The target is an ATPase from an unclassified Rhodanobacter, or possibly one domain of it. Its binding site spans helices and loops, mixing hydrophobic side chains with charged ones.

Target sequence: MIASTFEYVAYIRTNPDKLWLLLTEPRFIAQYWFGMRCESQWTPGSSWELLSADGQVFDSGTIVEAEPLRWLSIRWQHQLKPELRAEGPSHCTMQLEPSGTAVKLTITHSIDRSPSKLIEAVSAGWPKVVSNLKSLLETGLVALMEPYPANPSRAGLPATH

Starting minibinder, 80 residues: SYLLAIFPINSKALDSFAEIFESSGGDPEAARAQIRSAVRKKASEKGLDTDSEEFQKDLEPFLDFILEVVKDIAEQQKAQ

The predicted pose of the binder on its target:
């Protein structure tokens, strides 16, 4: 059985210190991730959760690796939509690489199944989240002003993306 | 920065630095002195030589970063 993988690359005019902070601090995550609450100790073995503002659990999991300023690896389990939850755990990595006056951010999301509805869903969500993250870091404003995902306009999309 | 790799900033640290900034009346230089003292104390508690050239070279850029972040937090709170 073949894995399904999504990869997204963005170059962001920032430094690794600031990008890492925005990836890991709940008060900033809520700004670019449509009001979602994300908390973790960001240490290997610690829990990780993504919740709506009203406390509904969208995703949960475990930090597998965390190298500050360079690398995050998360064992990721979707919890909200039963058909996505049934696909089981997936793996998400975030890599930060300095590139001149920018940082290259690579997000990779994979699951050991093909095809995968989860990967289709995150392929739609990650570009929106990363576009907001980039705009927030570069301009102080998010690119997408829509409400957080609890009110999605599309059928079949996971609420977290 | 070397110090950010050793001292990952978490929510508690940000809250503490933001409180120092606010209690200084939003004066970055007064806040910087207090934050410098807090950082040196924490580094010493973790066994770092706060008098070393390596530590001193990274300290001021680290404080620049912290002040930028807490200033952004204070500005966002005013806009609400």

Every structure here is computed, and every verdict on binding comes from a prediction about the interface, not a measurement. Mutations are always in the binder, and each mutant is compared with the parent sequence, the best design so far.

## Ala18Ile

Ala18, in the binder's second helix, has no steady contact with the target. What happens if it grows into isoleucine?

The predicted effect is positive, and Ala18Ile is kept. Ile18 just grazes target Arg27, so the larger side chain may add a little packing at the edge of the interface.

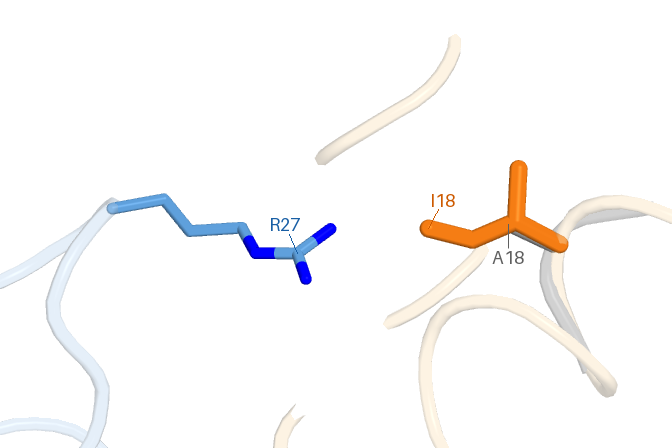
Ala18Ile beside target Arg27, with the old side chain gray, the new one orange and the target blue. In every panel, a dashed line is a polar contact in that particular model; the description keeps to bonds found in a majority of the models.

## Leu4Tyr

Binder Leu4, in the first helix, rests against target Asp17. How does tyrosine fare there?

This mutation has a positive predicted effect and joins the parent sequence. Tyr4 still meets target Asp17 and also reaches target Trp20 and Leu69, probably because its ring covers hydrophobic surface that leucine cannot.

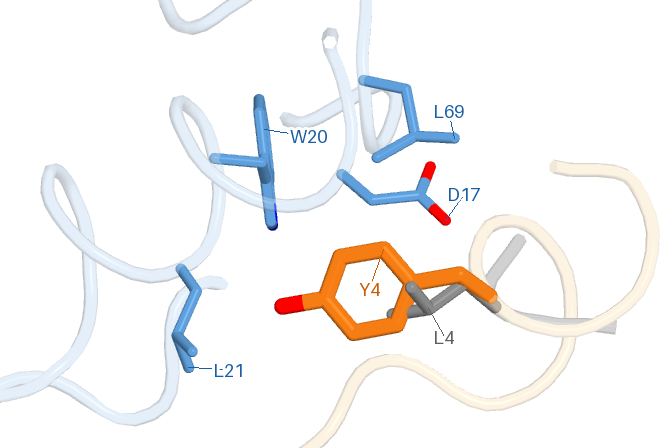
Leu4Tyr with target Asp17, Trp20, Leu21 and Leu69.

## Phe65Leu/Glu68His

In the binder's fourth helix, Phe65 lies against target Asp17, Lys18 and Leu21, while Glu68 forms a salt bridge with that lysine. What do leucine and histidine do in their places?

The predicted effect is negative, so the parent sequence stands. Leu65 misses target Leu21, and His68 offers target Lys18 only a hydrogen bond. Losing the charge pair is a plausible cause, though the two mutations are not separated.

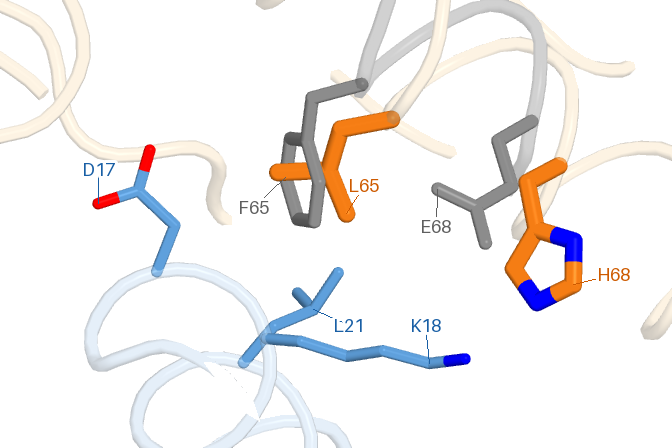
Phe65Leu/Glu68His with target Asp17, Lys18 and Leu21.

## Ser1Tyr/Asp15His

Binder Ser1 hydrogen-bonds to target Asp17, and binder Asp15 pairs with target Arg27. Suppose both take on rings, tyrosine and histidine: what follows?

A strongly negative predicted effect follows, and the mutant cannot be placed reliably on the target. Two polar anchors may be disturbed at once, but either could be responsible.

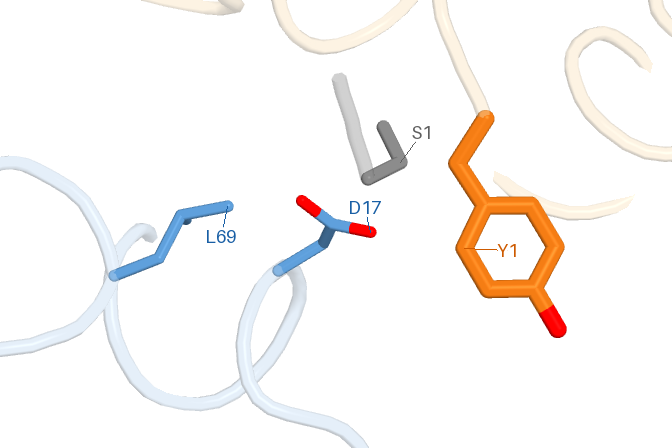
Ser1Tyr with target Asp17 and Leu69.

## Leu14Ser/Glu68Lys

Binder Leu14 leans on target Glu25 and Arg27, and binder Glu68 bridges to target Lys18. What if they become serine and lysine?

Here the predicted effect is strongly negative, with no trustworthy bound arrangement. Serine presumably gives up packing, while lysine would face another positive charge; their shares of the loss are unknown.

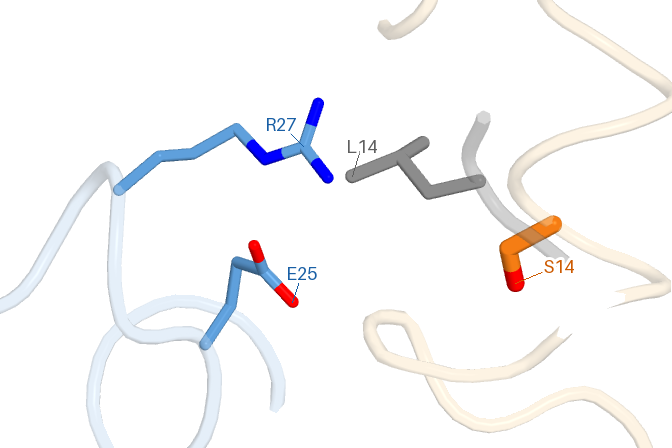
Leu14Ser, overlaid on the parent's pose, with target Glu25 and Arg27.

## Phe7Leu/Phe65Leu

Phe7, in a binder loop, makes no lasting target contact, whereas Phe65 touches target Asp17, Lys18 and Leu21. How does leucine do at both positions?

The pair's predicted effect is positive, and both mutations carry forward. Leu65 holds the old contacts, and Leu7 stays off the target. Binder Ile9 now meets target Leu21, and target Arg27 trades contact with binder Leu14 for binder Ile73. The smaller side chains may let the binder settle differently, though neither earns the credit alone.

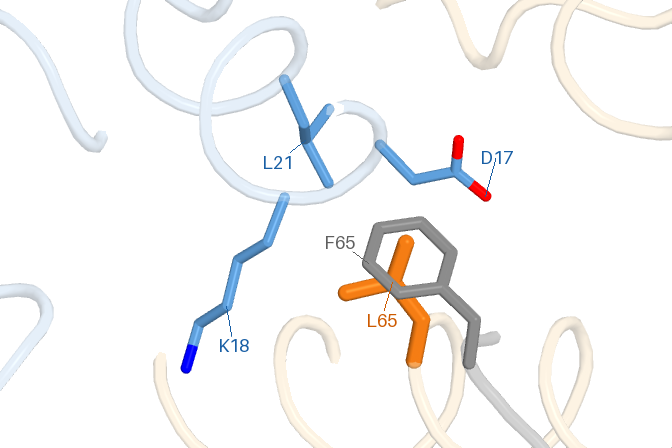
Phe65Leu with target Asp17, Lys18 and Leu21.

## Tyr4Glu

Binder Tyr4 spans target Asp17, Trp20 and Leu69. What does glutamate make of this spot?

Its predicted effect is sharply negative. Glu4 loses target Trp20 and Leu69 and sits close to target Asp17, which also loses a hydrogen bond from binder Ser1. Lost packing and repulsion between the acids probably both contribute.

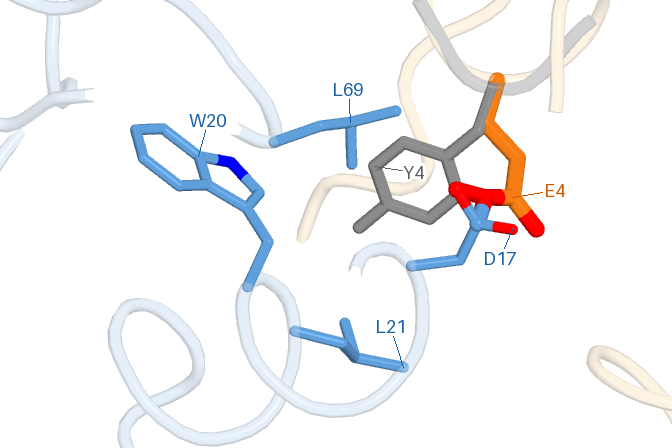
Tyr4Glu with target Asp17, Trp20, Leu21 and Leu69.

## Ser1Lys/Asp72Met

Binder Ser1 hydrogen-bonds to target Asp17. Binder Asp72, paired with target Lys18 in the starting design, now only brushes target Phe28. What comes of lysine at the first position and methionine at the other?

Together they have a large negative predicted effect. Met72 lies against target Lys18 and Phe28, but Lys1 has no steady partner, and binder Gln76 loses its hydrogen bond to target Gln31. The lost hydrogen bonds may outweigh the added packing.

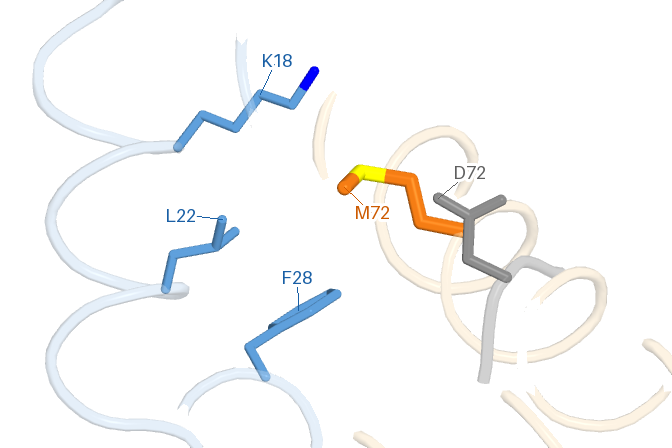
Asp72Met with target Lys18, Leu22 and Phe28.

## Phe17Tyr/Leu67Ile

Binder Phe17 and Leu67, in the second and fourth helices, lack steady target contacts. Does changing them to tyrosine and isoleucine matter?

The predicted effect is neutral, and neither is kept. The new residues also stay clear of the target, and such conservative swaps probably preserve the fold.

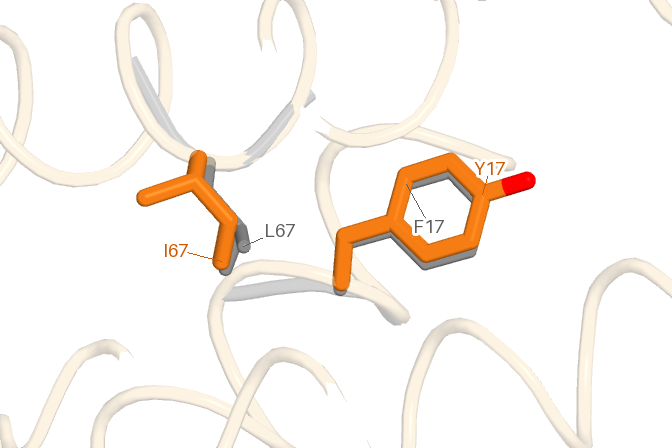
Phe17Tyr/Leu67Ile, with no target residue near enough to draw.

## Ile9Val/Ile73Leu

The binder's loop residue Ile9 touches target Leu21, and its fourth-helix Ile73 lies against target Arg27 and Phe28. How do valine and leucine compare?

They come out about even, a neutral predicted effect, so the isoleucines stay. Both replacements keep the same partners, suggesting some latitude in aliphatic shape.

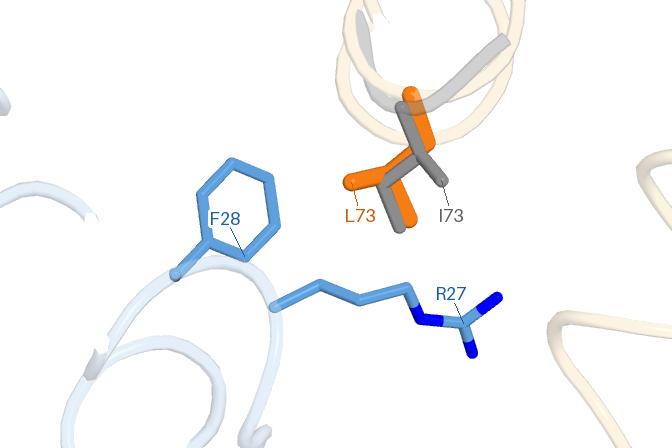
Ile73Leu with target Arg27 and Phe28.

## Asp72Lys

Binder Asp72 makes only glancing contact with target Phe28. What happens when its charge is reversed?

The predicted effect is heavily negative. Lys72 finds no steady partner, and the binder shifts on the target. Repulsion from nearby target Lys18 is one possibility, but the contacts alone do not explain so large a loss.

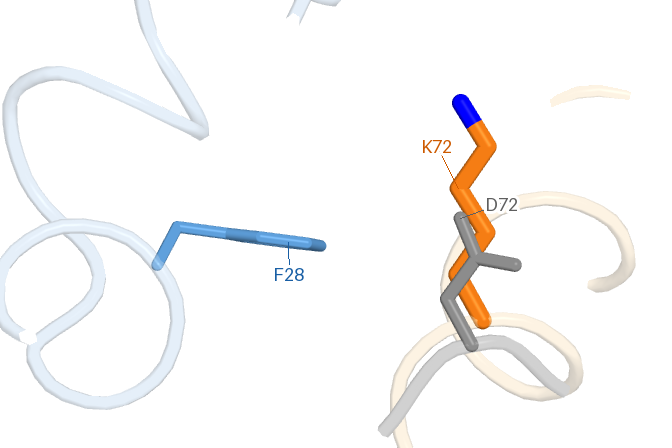
Asp72Lys with target Phe28.

## Ser11Asp

Ser11, in the binder's second helix, hydrogen-bonds to target Glu25. Which way does aspartate tip things?

Far toward a negative predicted effect. Asp11 gains a salt bridge with target Arg27 but sits close to the like charge of target Glu25. Binder Ser1 also lets go of target Asp17, and binder Ile73 of target Arg27, so repulsion may unsettle the wider interface.

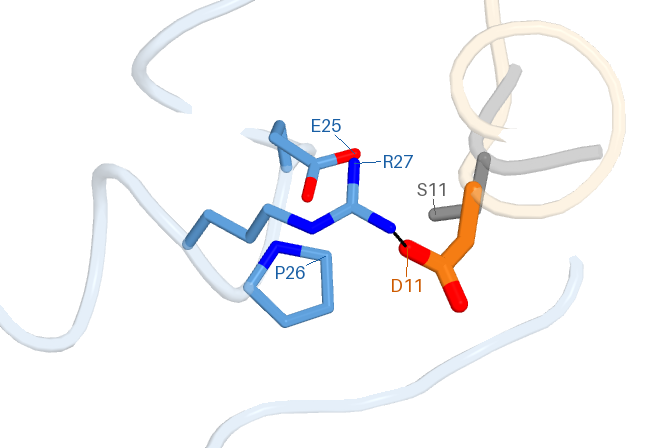
Ser11Asp with target Glu25, Pro26 and Arg27.

## Gln77Val

Gln77, late in the binder's fourth helix, has no regular partner on the target. What does valine change?

Very little: the predicted effect is neutral, and glutamine stays. Val77 finds no partner either, which suggests the position lies outside the working interface.

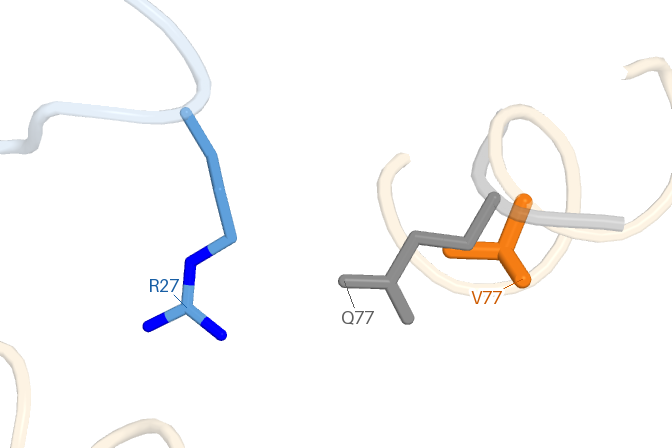
Gln77Val with target Arg27.

## Glu19Lys/Asp72Thr

Binder Glu19, in the second helix, has no steady target contact, and Asp72 skims target Phe28. What if these acids become lysine and threonine?

With a neutral predicted effect, the pair is not carried forward. Lys19 stays off the target, and Thr72 skims the same ring. Position 72 apparently can do without a negative charge, even though lysine there is costly.

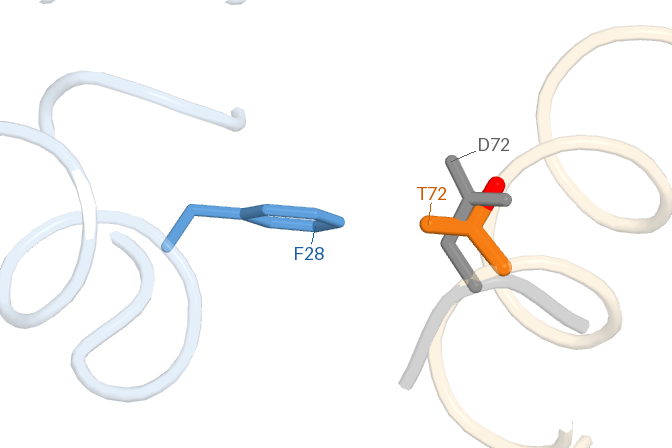
Asp72Thr with target Phe28.

## Tyr4Leu/Leu65Gln

Binder Tyr4 covers target Asp17, Trp20 and Leu69, while binder Leu65 covers target Asp17, Lys18 and Leu21. What results from restoring Leu4 and introducing Gln65?

The predicted effect is strongly negative, and no dependable placement emerges. Leucine likely surrenders the ring's reach, and polar glutamine may suit target Leu21 poorly, though its own contribution is not isolated.

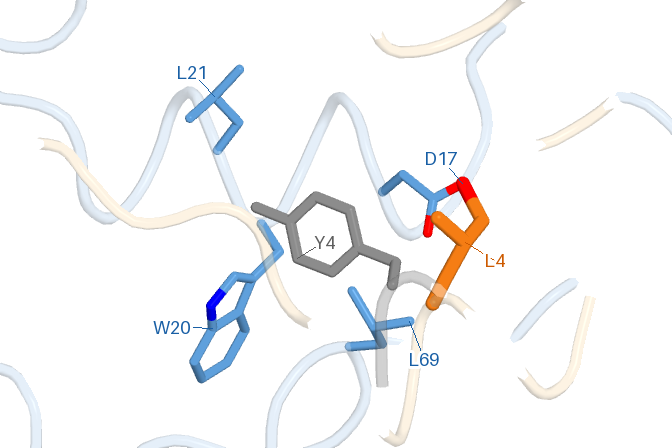
Tyr4Leu with target Asp17, Trp20, Leu21 and Leu69.

## Ile73Tyr

Binder Ile73 sits against target Arg27 and Phe28. How does an aromatic ring fare here?

Tyrosine has a negative predicted effect. It keeps both partners, and binder Leu14 even gains contact with them, so the contacts offer no clear explanation. Perhaps the ring's bulk forces a less comfortable fit than isoleucine or leucine allows.

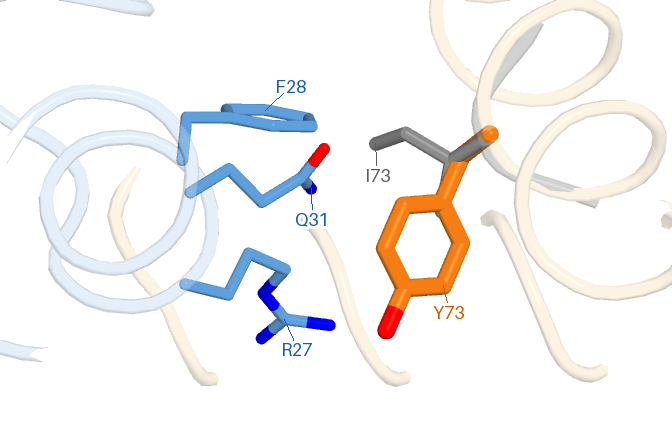
Ile73Tyr with target Arg27, Phe28 and Gln31, the parent overlaid on the mutant's pose.

## Asp15Glu/Ile73Glu

Binder Asp15 forms a salt bridge with target Arg27, and binder Ile73 touches both that arginine and target Phe28. What does glutamate at both positions bring?

It brings a large negative predicted effect. Glu73 takes over the salt bridge but loses target Phe28, while Glu15 scarcely reaches the arginine. Binder Ser11 gains a backbone hydrogen bond to target Glu25, yet the mutant seems mainly to relocate a charge pair at the expense of hydrophobic packing.

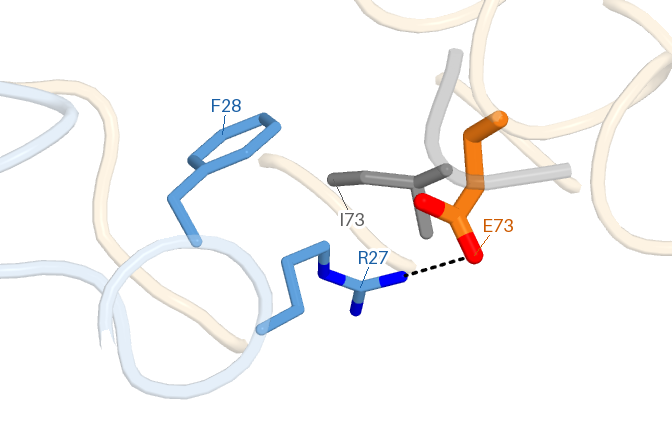
Ile73Glu with target Arg27 and Phe28.

## What the target wants

The best design carries Leu4Tyr/Phe7Leu/Ala18Ile/Phe65Leu. It is predicted to be far better than the start, and its interface is modelled with confidence.

Final sequence: SYLYAILPINSKALDSFIEIFESSGGDPEAARAQIRSAVRKKASEKGLDTDSEEFQKDLEPFLDLILEVVKDIAEQQKAQ

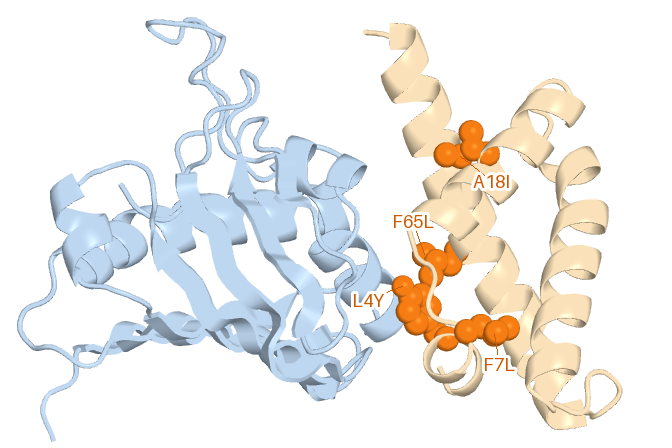
The final complex, with the target pale blue, the binder pale orange and side chains changed from the start as orange spheres.

The predictions favor tyrosine at binder position 4, reaching target Trp20 and Leu69, and aliphatic side chains at binder positions 9, 65, 69 and 73, covering target Leu21 and Phe28. Isoleucine at binder position 18 helps, as do leucines at 7 and 65 when introduced together.

Around this packing, they favor keeping the polar pairs: binder Ser1 with target Asp17, binder Ser11 with target Glu25, binder Asp15 with target Arg27, binder Glu68 with target Lys18, and binder Gln76 with target Gln31. Of these binder residues, only Ser11 is tested alone, and Gln76 is never mutated.

They disfavor acids at binder positions 4 and 11, next to the target's own acids, along with lysine at 72 and tyrosine at 73. In these models, a new salt bridge does not pay when it comes with like-charge crowding or lost hydrophobic contact.